# Editing an antibody Fv against a Cro/C1-type helix-turn-helix domain

The target was a Cro/C1-type helix-turn-helix domain, possibly part of a larger protein. Its site spanned several helices and adjoining loops, mixing hydrophobic and charged side chains.

Target sequence: MTTTYKKARLRAKLKLADASEIIGIDEKDLGRIEKGIVKPSLFILKRMAYKYRVTTDYLLGVQL

Starting Fv: VH: EVQLVQSGAEVKKPGSSVKVSCKASGYTFTSYAISWVRQAPGQGLEWMGVILPIKNITNYAQKFQGRVTITADESTSTAYMELSSLRSEDTAVYYCARDSLSPDDSEIYWGQGTLVTVSS VL: NFMLTQPHSVSESPGKTVTISCTRSSGSIGLFGVQWYQQRPGSAPTTVIYENNKRQSGVPDRFSGSIDSSSNSASLTISGLKTEDEADYYCQSSGITGGGEVFGGGTKLTVL

A model of the two together, with the target as the first chain:
Amino acid sequence: MTTTYKKARLRAKLKLADASEIIGIDEKDLGRIEKGIVKPSLFILKRMAYKYRVTTDYLLGVQL
Amino acid sequence: EVQLVQSGAEVKKPGSSVKVSCKASGYTFTSYAISWVRQAPGQGLEWMGVILPIKNITNYAQKFQGRVTITADESTSTAYMELSSLRSEDTAVYYCARDSLSPDDSEIYWGQGTLVTVSS
Amino acid sequence: NFMLTQPHSVSESPGKTVTISCTRSSGSIGLFGVQWYQQRPGSAPTTVIYENNKRQSGVPDRFSGSIDSSSNSASLTISGLKTEDEADYYCQSSGITGGGEVFGGGTKLTVL
């Protein structure tokens, strides 16, 4: 099952390396977030939302 | 006007638990996070954890993992912090704070604080 | 994880300008952002600056925040010092993962 974080990155058509650069964290940490191994900080959550052009609700899996 | 109103001071015995409430008003409760911060007498601020009420998603500081539980009740716009297995070192003022999920309103508001005293 | 280092105390006379520094040990302070809080004795903290340099509503424009990328530090600058500015000031920043929020140790500002 692909996580919402990974879905958002793939929807933005970004490779992991490109996403990690624009978010400002290394690939290892972004990968761990996408695998659900760790939760992002509130700051990183907001930054992913901004860079991927989605809402924080989308990243959190809130269904409308 | 954004307001965070916390429950009153408590005196607890070691080994017990405490549950502090934080009632929010003046904004859409599920659109923001609530963080919990404590301050021991004469010491600095220490971050404990956060809740995102929309999905009850929590993150805790490692120091408090296993002892802290943060919850939220949308129907009353109230967040709660419960700290278990209390020790004298847990004597502190506990604050809640509203943190933003949106770049359009990133202002941070603080509750008045709740003194929890742990003594025999 | 990271640390935020602040001076223990600073002092300056009324009407003058003071700067309180906050140095981040790892990760870009400008990227992760910095908040500044004021705490008067016996009171709850209040927010002065959020997101590096934005003033909270109701905070006078004599309070400003800045970032110095070369030293990986943030500064809170208070001009036109007033005696009511005497307080403890804390910086705060975020880490990458949940649970990684960090406060500086605090700076006591004395207005002499």

Numbering is sequential along each chain, and residues without a heavy-chain or light-chain label belong to the target. All structures were predicted, and outcomes were computed from their interfaces rather than measured.

Initially, light-chain CDR3 hydrogen-bonded to target Lys39 and Ser41, while light-chain CDR1 lay against Gly24, Phe43 and Arg47. Heavy-chain CDR3 covered Leu42, and heavy-chain CDR2 reached Lys39, Leu60 and Val62. Each trial modified the best design so far, called the template.

## Trial 1: light-chain Leu31→Arg, Glu51→Tyr and Gly95→Asp

This variant was a far poorer predicted binder than the starting template. It could not be placed reliably, but exchanging light-chain Leu31 for arginine may have brought a repelling charge beside target Arg47.

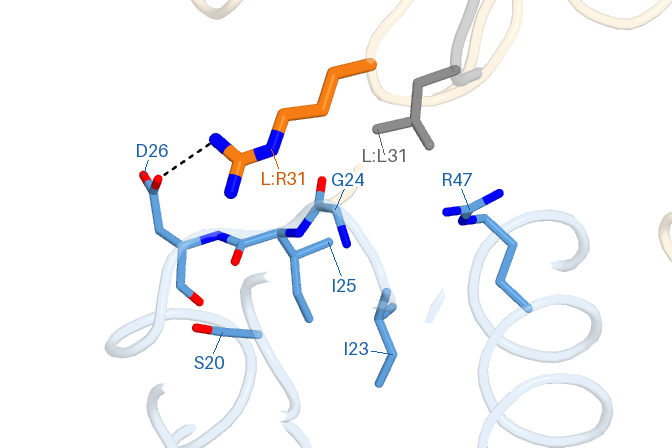
Light-chain Leu31→Arg, with the old side chain gray, the new one orange and target residues, including Gly24 and Arg47, blue. In every panel, a dashed line is a polar contact in that particular model; the text goes by what most predictions agree on, which may be fewer bonds.

## Trial 2: heavy-chain Ala33→Lys and Ser100→Met; light-chain Gly98→Tyr

These edits were expected to reduce affinity sharply. All three enlarged small residues near target Lys39, Leu42 or Lys46. Crowding was possible, although no dependable model emerged to show it.

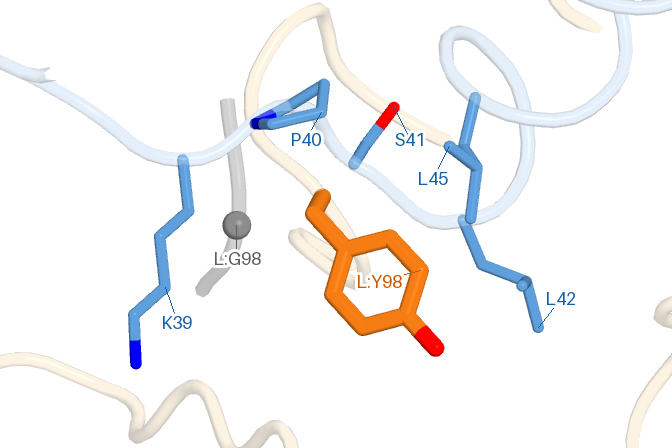
Light-chain Gly98→Tyr, overlaid on the template pose near target Lys39 and Leu42.

## Trial 3: heavy-chain Leu52→Val; light-chain Ser94→Leu and Glu101→His

The design greatly underperformed the template in silico. Heavy-chain Leu52 had rested on target Leu60, and light-chain Ser94 on Phe43. Resizing them may have spoiled the fit, but the new arrangement was uncertain.

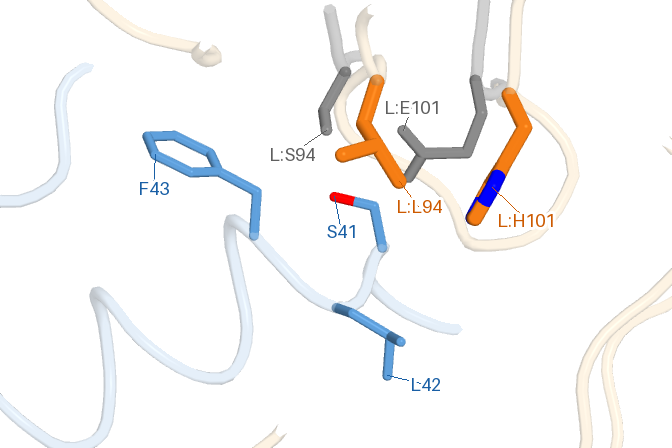
Light-chain Ser94→Leu and Glu101→His beside target Ser41, Leu42 and Phe43.

## Trial 4: light-chain Phe32→Gly, Thr97→Gly and Gly98→Ile

A much weaker binder was expected. The new glycines gave up packing against target Phe43 and Val38, and may have loosened their loops. Light-chain Ile98 kept the backbone hydrogen bond to Lys39 and added packing there, but heavy-chain CDR2 lost contacts with Lys39 and Leu60.

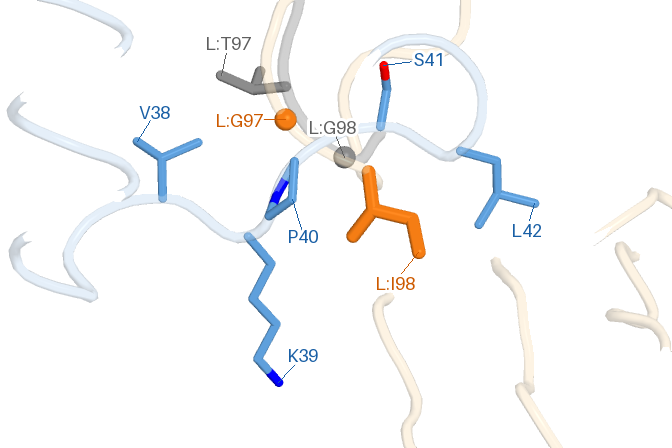
Light-chain Gly98→Ile and Thr97→Gly beside target Val38 and Lys39.

## Trial 5: heavy-chain Ala33→Met, Asn59→Tyr and Asp99→Ile

This combination was a poorer predicted binder. The methionine and tyrosine both reached target Leu42, but the isoleucine only grazed it, where the aspartate had packed. Heavy-chain Leu52 also left Leu60, suggesting that the added bulk redistributed contacts without improving the fit.

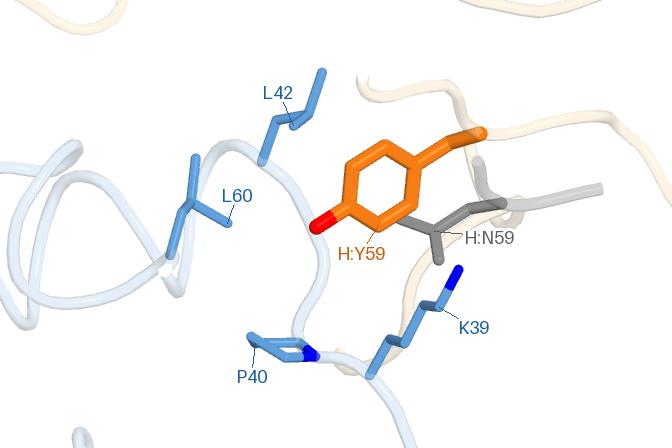
Heavy-chain Asn59→Tyr with target Lys39 and Leu42.

## Trial 6: heavy-chain Asn59→Asp and Asp99→Arg; light-chain Glu51→Asn

The variant underperformed markedly in silico. Heavy-chain Asp59 formed a salt bridge with target Lys39, but neither other new residue held a steady contact. Heavy-chain CDR2 lost packing on Leu60 and Val62, which may have outweighed the charge pair.

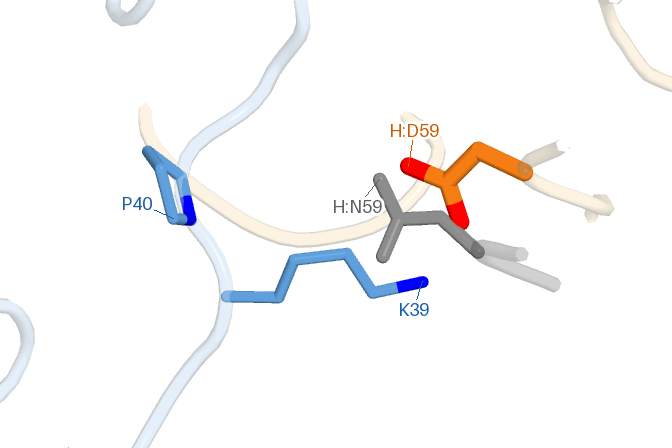
Heavy-chain Asn59→Asp beside target Lys39 and Pro40.

## Trial 7: heavy-chain Lys55→Ile and Leu101→Gln; light-chain Thr97→Leu

A large reduction in affinity was predicted. The isoleucine added target Leu60 to its Val62 contact, and light-chain Leu97 stayed on Val38. Heavy-chain Gln101 traded Leu42 packing for hydrogen bonds to Thr56 and Asp57, perhaps a poor return for uncovering hydrophobic surface.

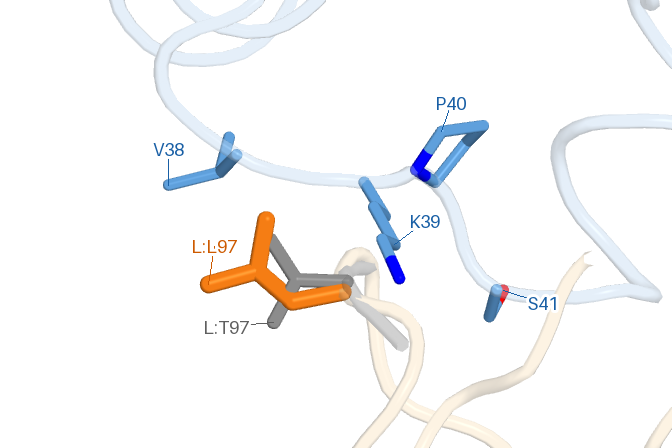
Light-chain Thr97→Leu near target Val38 and Lys39.

## Trial 8: heavy-chain Ile54→Trp; light-chain Ser94→Leu and Ile96→His

This design was expected to be a far weaker binder. Light-chain Ile96 had packed against target Ile25 and Asp29 and hydrogen-bonded to Ser41; histidine did neither. The Fv adopted a different pose, with light-chain Leu94 on Leu10 and Arg11 and heavy-chain Trp54 on Arg53, suggesting that an anchor had been lost.

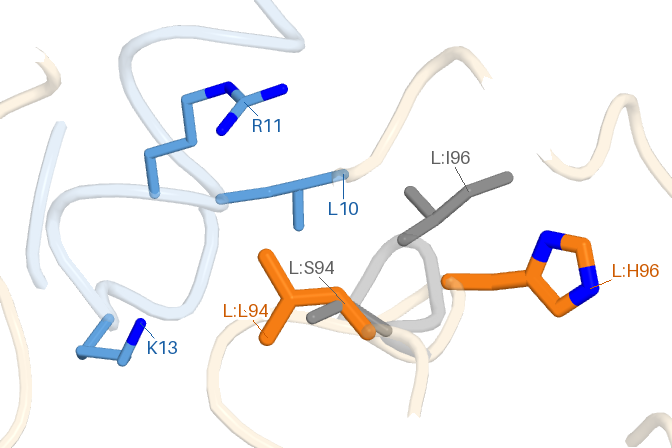
Light-chain Ile96→His and Ser94→Leu near target Leu10 and Arg11, with the old binder overlaid on the new pose.

## Trial 9: heavy-chain Lys55→Ala and Leu101→Glu; light-chain Gly98→Ser

The result was a much poorer predicted binder. Light-chain Ser98 preserved the backbone bond to target Lys39, but the pose shifted and packing on Leu42, Leu60 and Val62 was lost. Alanine probably lacked the reach of lysine, while charged glutamate seemed ill suited to Leu42.

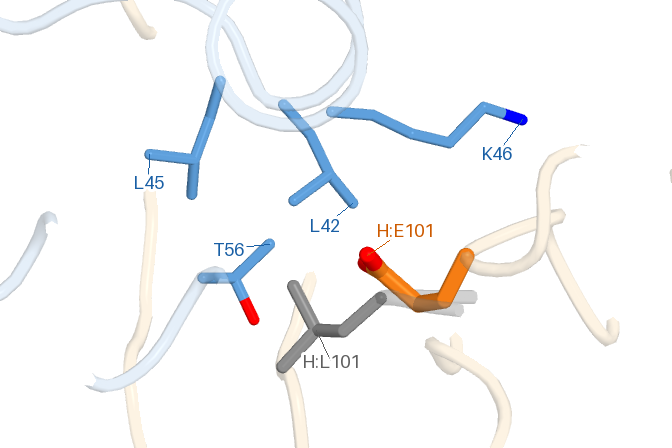
Heavy-chain Leu101→Glu with target Leu42, Lys46 and Thr56.

## Trial 10: heavy-chain Leu52→Trp; light-chain Leu31→Asp and Gly98→Val

In silico, this set underperformed by a wide margin. It replaced leucines that had contacted target Leu60, Gly24 and Arg47 with one bulky and one charged residue. Without a trustworthy pose, the cause remained unresolved.

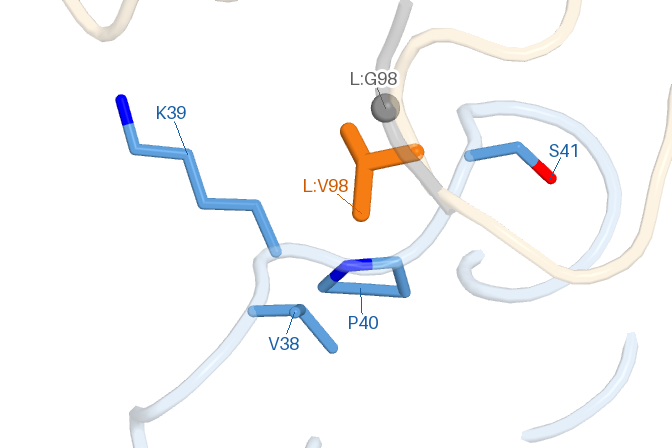
Light-chain Gly98→Val, superimposed on the template pose near target Lys39 and Ser41.

## Trial 11: heavy-chain Lys55→Ile; light-chain Phe32→Ile and Ser94→Trp

Predicted affinity was greatly reduced. Both light-chain positions had touched target Phe43, so removing one ring and inserting a larger one nearby may have disrupted that packing. The modelled complex was too uncertain to confirm this.

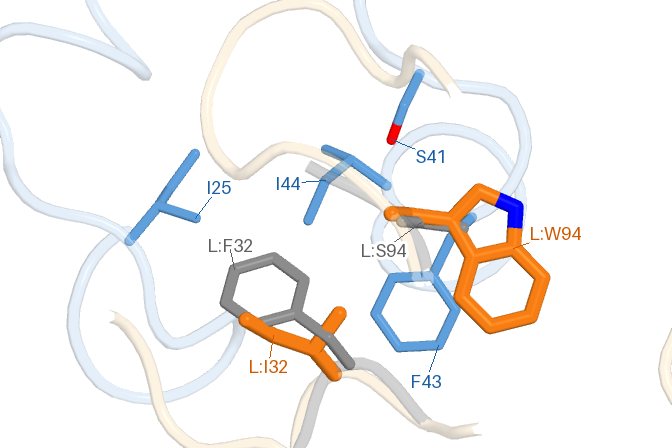
Light-chain Phe32→Ile and Ser94→Trp, overlaid on the template pose around target Phe43.

## Trial 12: heavy-chain Asp99→Trp; light-chain Leu31→Phe and Gly98→Leu

This variant outperformed the template in silico and replaced it. Light-chain Phe31 kept target Gly24 and Arg47 and added Ile23, Phe43 and Ile44, a hydrophobic patch suited to an aromatic ring. Light-chain Leu98 retained the Lys39 backbone bond while packing against Lys39, Ser41 and Leu42. Heavy-chain Trp99 put a broad ring against Leu42 in place of a charge. Greater nonpolar burial probably helped, although no edit was tested alone.

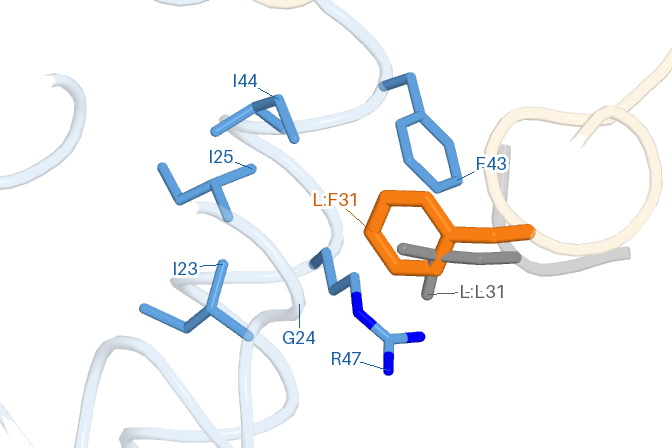
Light-chain Leu31→Phe among target Ile23, Phe43, Ile44 and Arg47.

## Trial 13: heavy-chain Ile54→Trp and Ser100→Ala; light-chain Leu98→Ile

The design was expected to be a weaker binder than the new template. Light-chain Ile98, branching closer to the backbone than leucine, lost packing on target Ser41 and Leu42. Heavy-chain Trp54 exchanged Val62 packing for an Asp57 hydrogen bond. A new backbone bond from heavy-chain Ala100 to Lys46 apparently did not compensate.

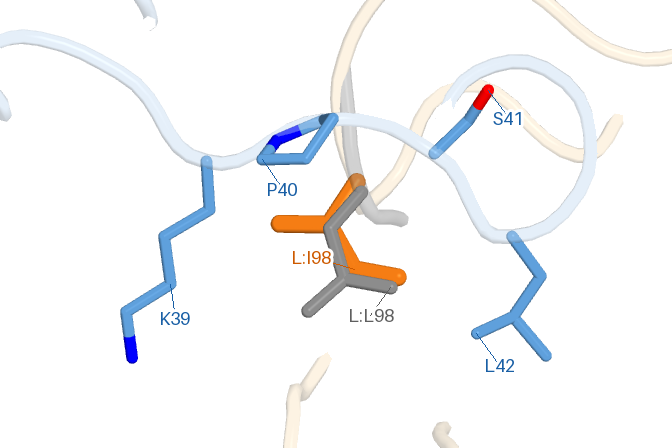
Light-chain Leu98→Ile beside target Lys39, Ser41 and Leu42.

## Trial 14: heavy-chain Ser100→Gln and Leu101→Asp; light-chain Phe31→Tyr

These edits were expected to reduce affinity substantially. Light-chain Tyr31 hydrogen-bonded to target Arg47 and the Ile23 backbone but stopped packing on Ile23 and Ile44. Heavy-chain Asp101 lost Leu42 packing and the Thr56 bond, while the glutamine remained peripheral. Polar groups seemed poor substitutes for these nonpolar contacts.

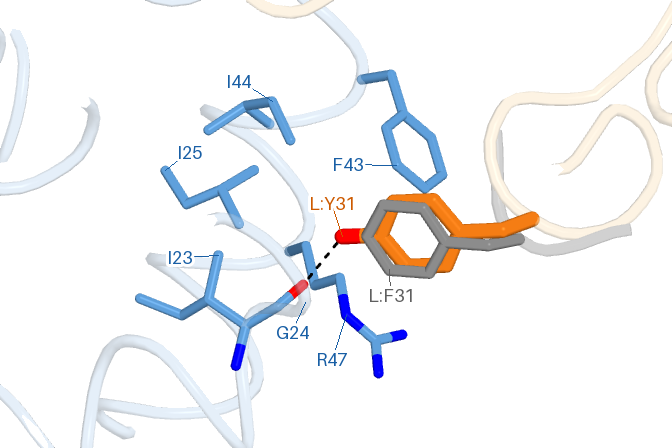
Light-chain Phe31→Tyr with target Ile23, Ile44 and Arg47.

## Trial 15: heavy-chain Phe29→Leu and Pro103→Ile; light-chain Thr97→Ser

A better predicted binder resulted, and all three edits were carried forward. Heavy-chain Ile103 packed against target Ala49 and Tyr50, whereas proline had only brushed Lys46. Heavy-chain Ser100 and Ser102 gained backbone bonds to Lys46, perhaps because removing proline let the loop settle. Light-chain Ser97 eased off Val38, and heavy-chain Leu29 made no lasting contact.

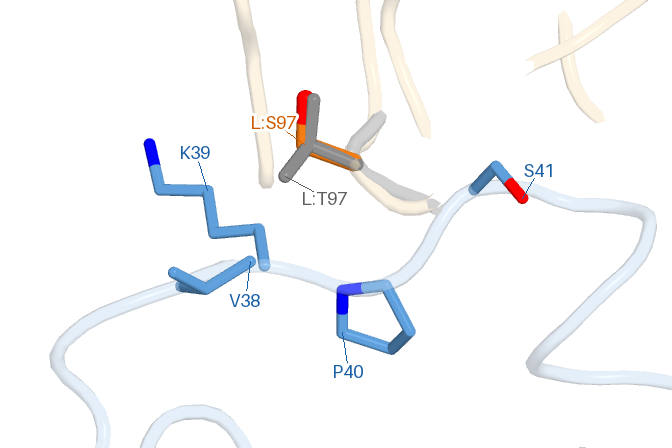
Light-chain Thr97→Ser near target Val38 and Pro40.

## Trial 16: heavy-chain Thr30→Asn; light-chain Gly100→Asp and Glu101→Gln

This set was expected to enhance affinity and became the template. None of these positions had held a steady contact, and afterwards only light-chain Gln101 grazed target Ser41. Heavy-chain Ile57 regained packing on Lys39, but the contacts did not clearly explain the gain.

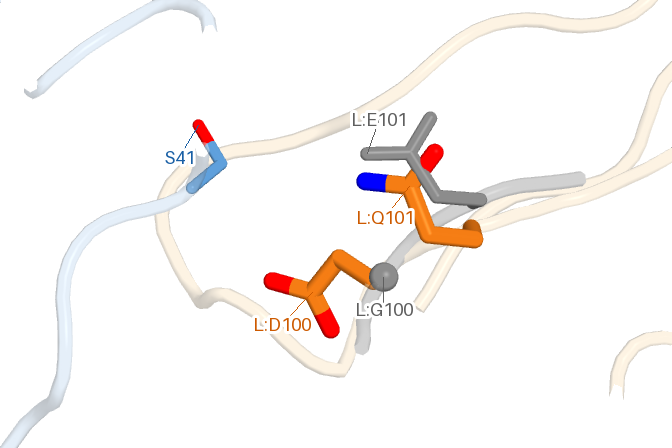
Light-chain Glu101→Gln and Gly100→Asp with target Ser41.

## Trial 17: light-chain Ile96→Val, Ser97→Ile and Leu98→Tyr

The variant strongly underperformed the template in silico. The edited loop kept its contacts and added packing on target Val38 and Pro40. Elsewhere, heavy-chain Ile103 lost packing on Lys46, as did light-chain Phe31 on Ile25. These modest losses hardly accounted for so large a drop.

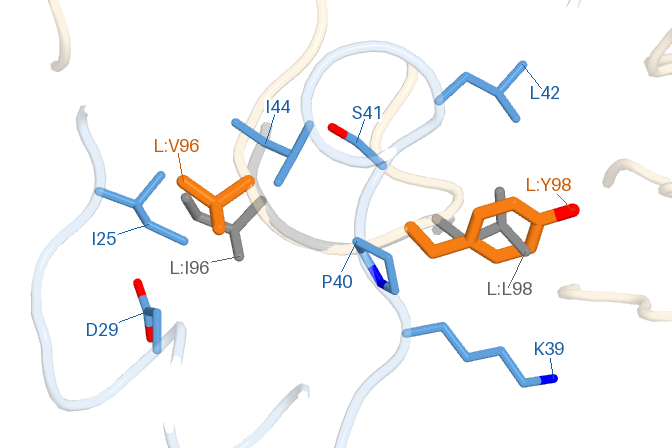
Light-chain Ile96→Val and Leu98→Tyr near target Ile25, Lys39 and Ser41.

## Trial 18: heavy-chain Leu101→Ile and Ser106→Met; light-chain Ser97→Asp

A far weaker binder was predicted. Heavy-chain Ile101 kept its backbone bond to target Thr56 but lost Leu42, suggesting that shape mattered alongside hydrophobicity. The methionine only skimmed Lys46, and the aspartate packed on Val38. Other residues lost a Lys46 hydrogen bond and packing on Phe43 and Ile25.

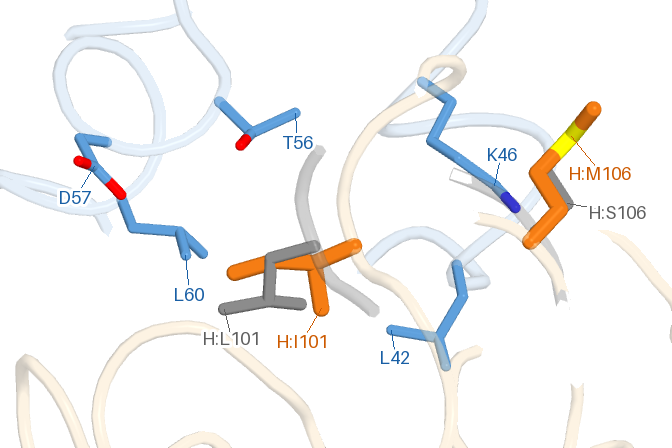
Heavy-chain Leu101→Ile and Ser106→Met with target Leu42, Lys46 and Thr56.

## The resulting design and what the target favored

The design from trial 16 was the best overall and a far better predicted binder than the starting Fv. It combined the edits of trials 12, 15 and 16.

Final Fv: VH: EVQLVQSGAEVKKPGSSVKVSCKASGYTLNSYAISWVRQAPGQGLEWMGVILPIKNITNYAQKFQGRVTITADESTSTAYMELSSLRSEDTAVYYCARWSLSIDDSEIYWGQGTLVTVSS VL: NFMLTQPHSVSESPGKTVTISCTRSSGSIGFFGVQWYQQRPGSAPTTVIYENNKRQSGVPDRFSGSIDSSSNSASLTISGLKTEDEADYYCQSSGISLGDQVFGGGTKLTVL

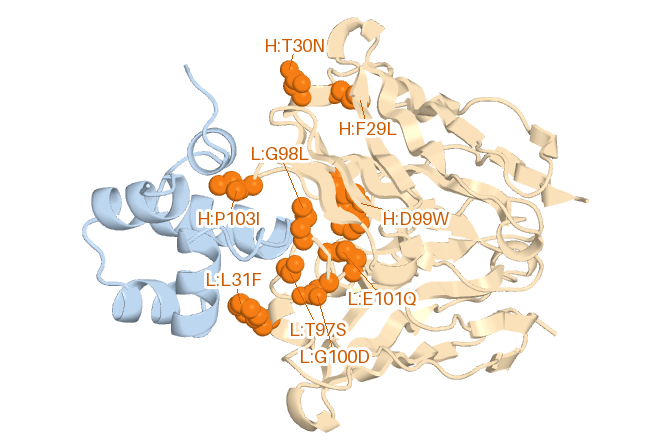
The final complex, with the target pale blue, the binder pale orange and side chains differing from the start as orange spheres.

Because edits came in groups, individual preferences remained inferences. The predictions favored close nonpolar packing around target Leu42, supplied by heavy-chain Trp99 and Leu101 and light-chain Leu98. They also favored light-chain Phe31, Phe32 and Ile96 across the patch containing target Ile25, Phe43 and Ile44. Aliphatic contact extended from heavy-chain Ile103 to target Tyr50, and from heavy-chain Leu52, Ile54 and Lys55 to target Leu60 and Val62. Hydrogen bonds to Lys39, Ser41, Lys46 and Thr56 came from the binder's backbone.

The predictions disfavored designs with polar or charged residues at light-chain 31 or heavy-chain 101, isoleucine in place of leucine at light-chain 98 or heavy-chain 101, or bulky residues at light-chain 94. Designs that gained a side-chain hydrogen bond or salt bridge while surrendering hydrophobic packing were consistently poorer predicted binders.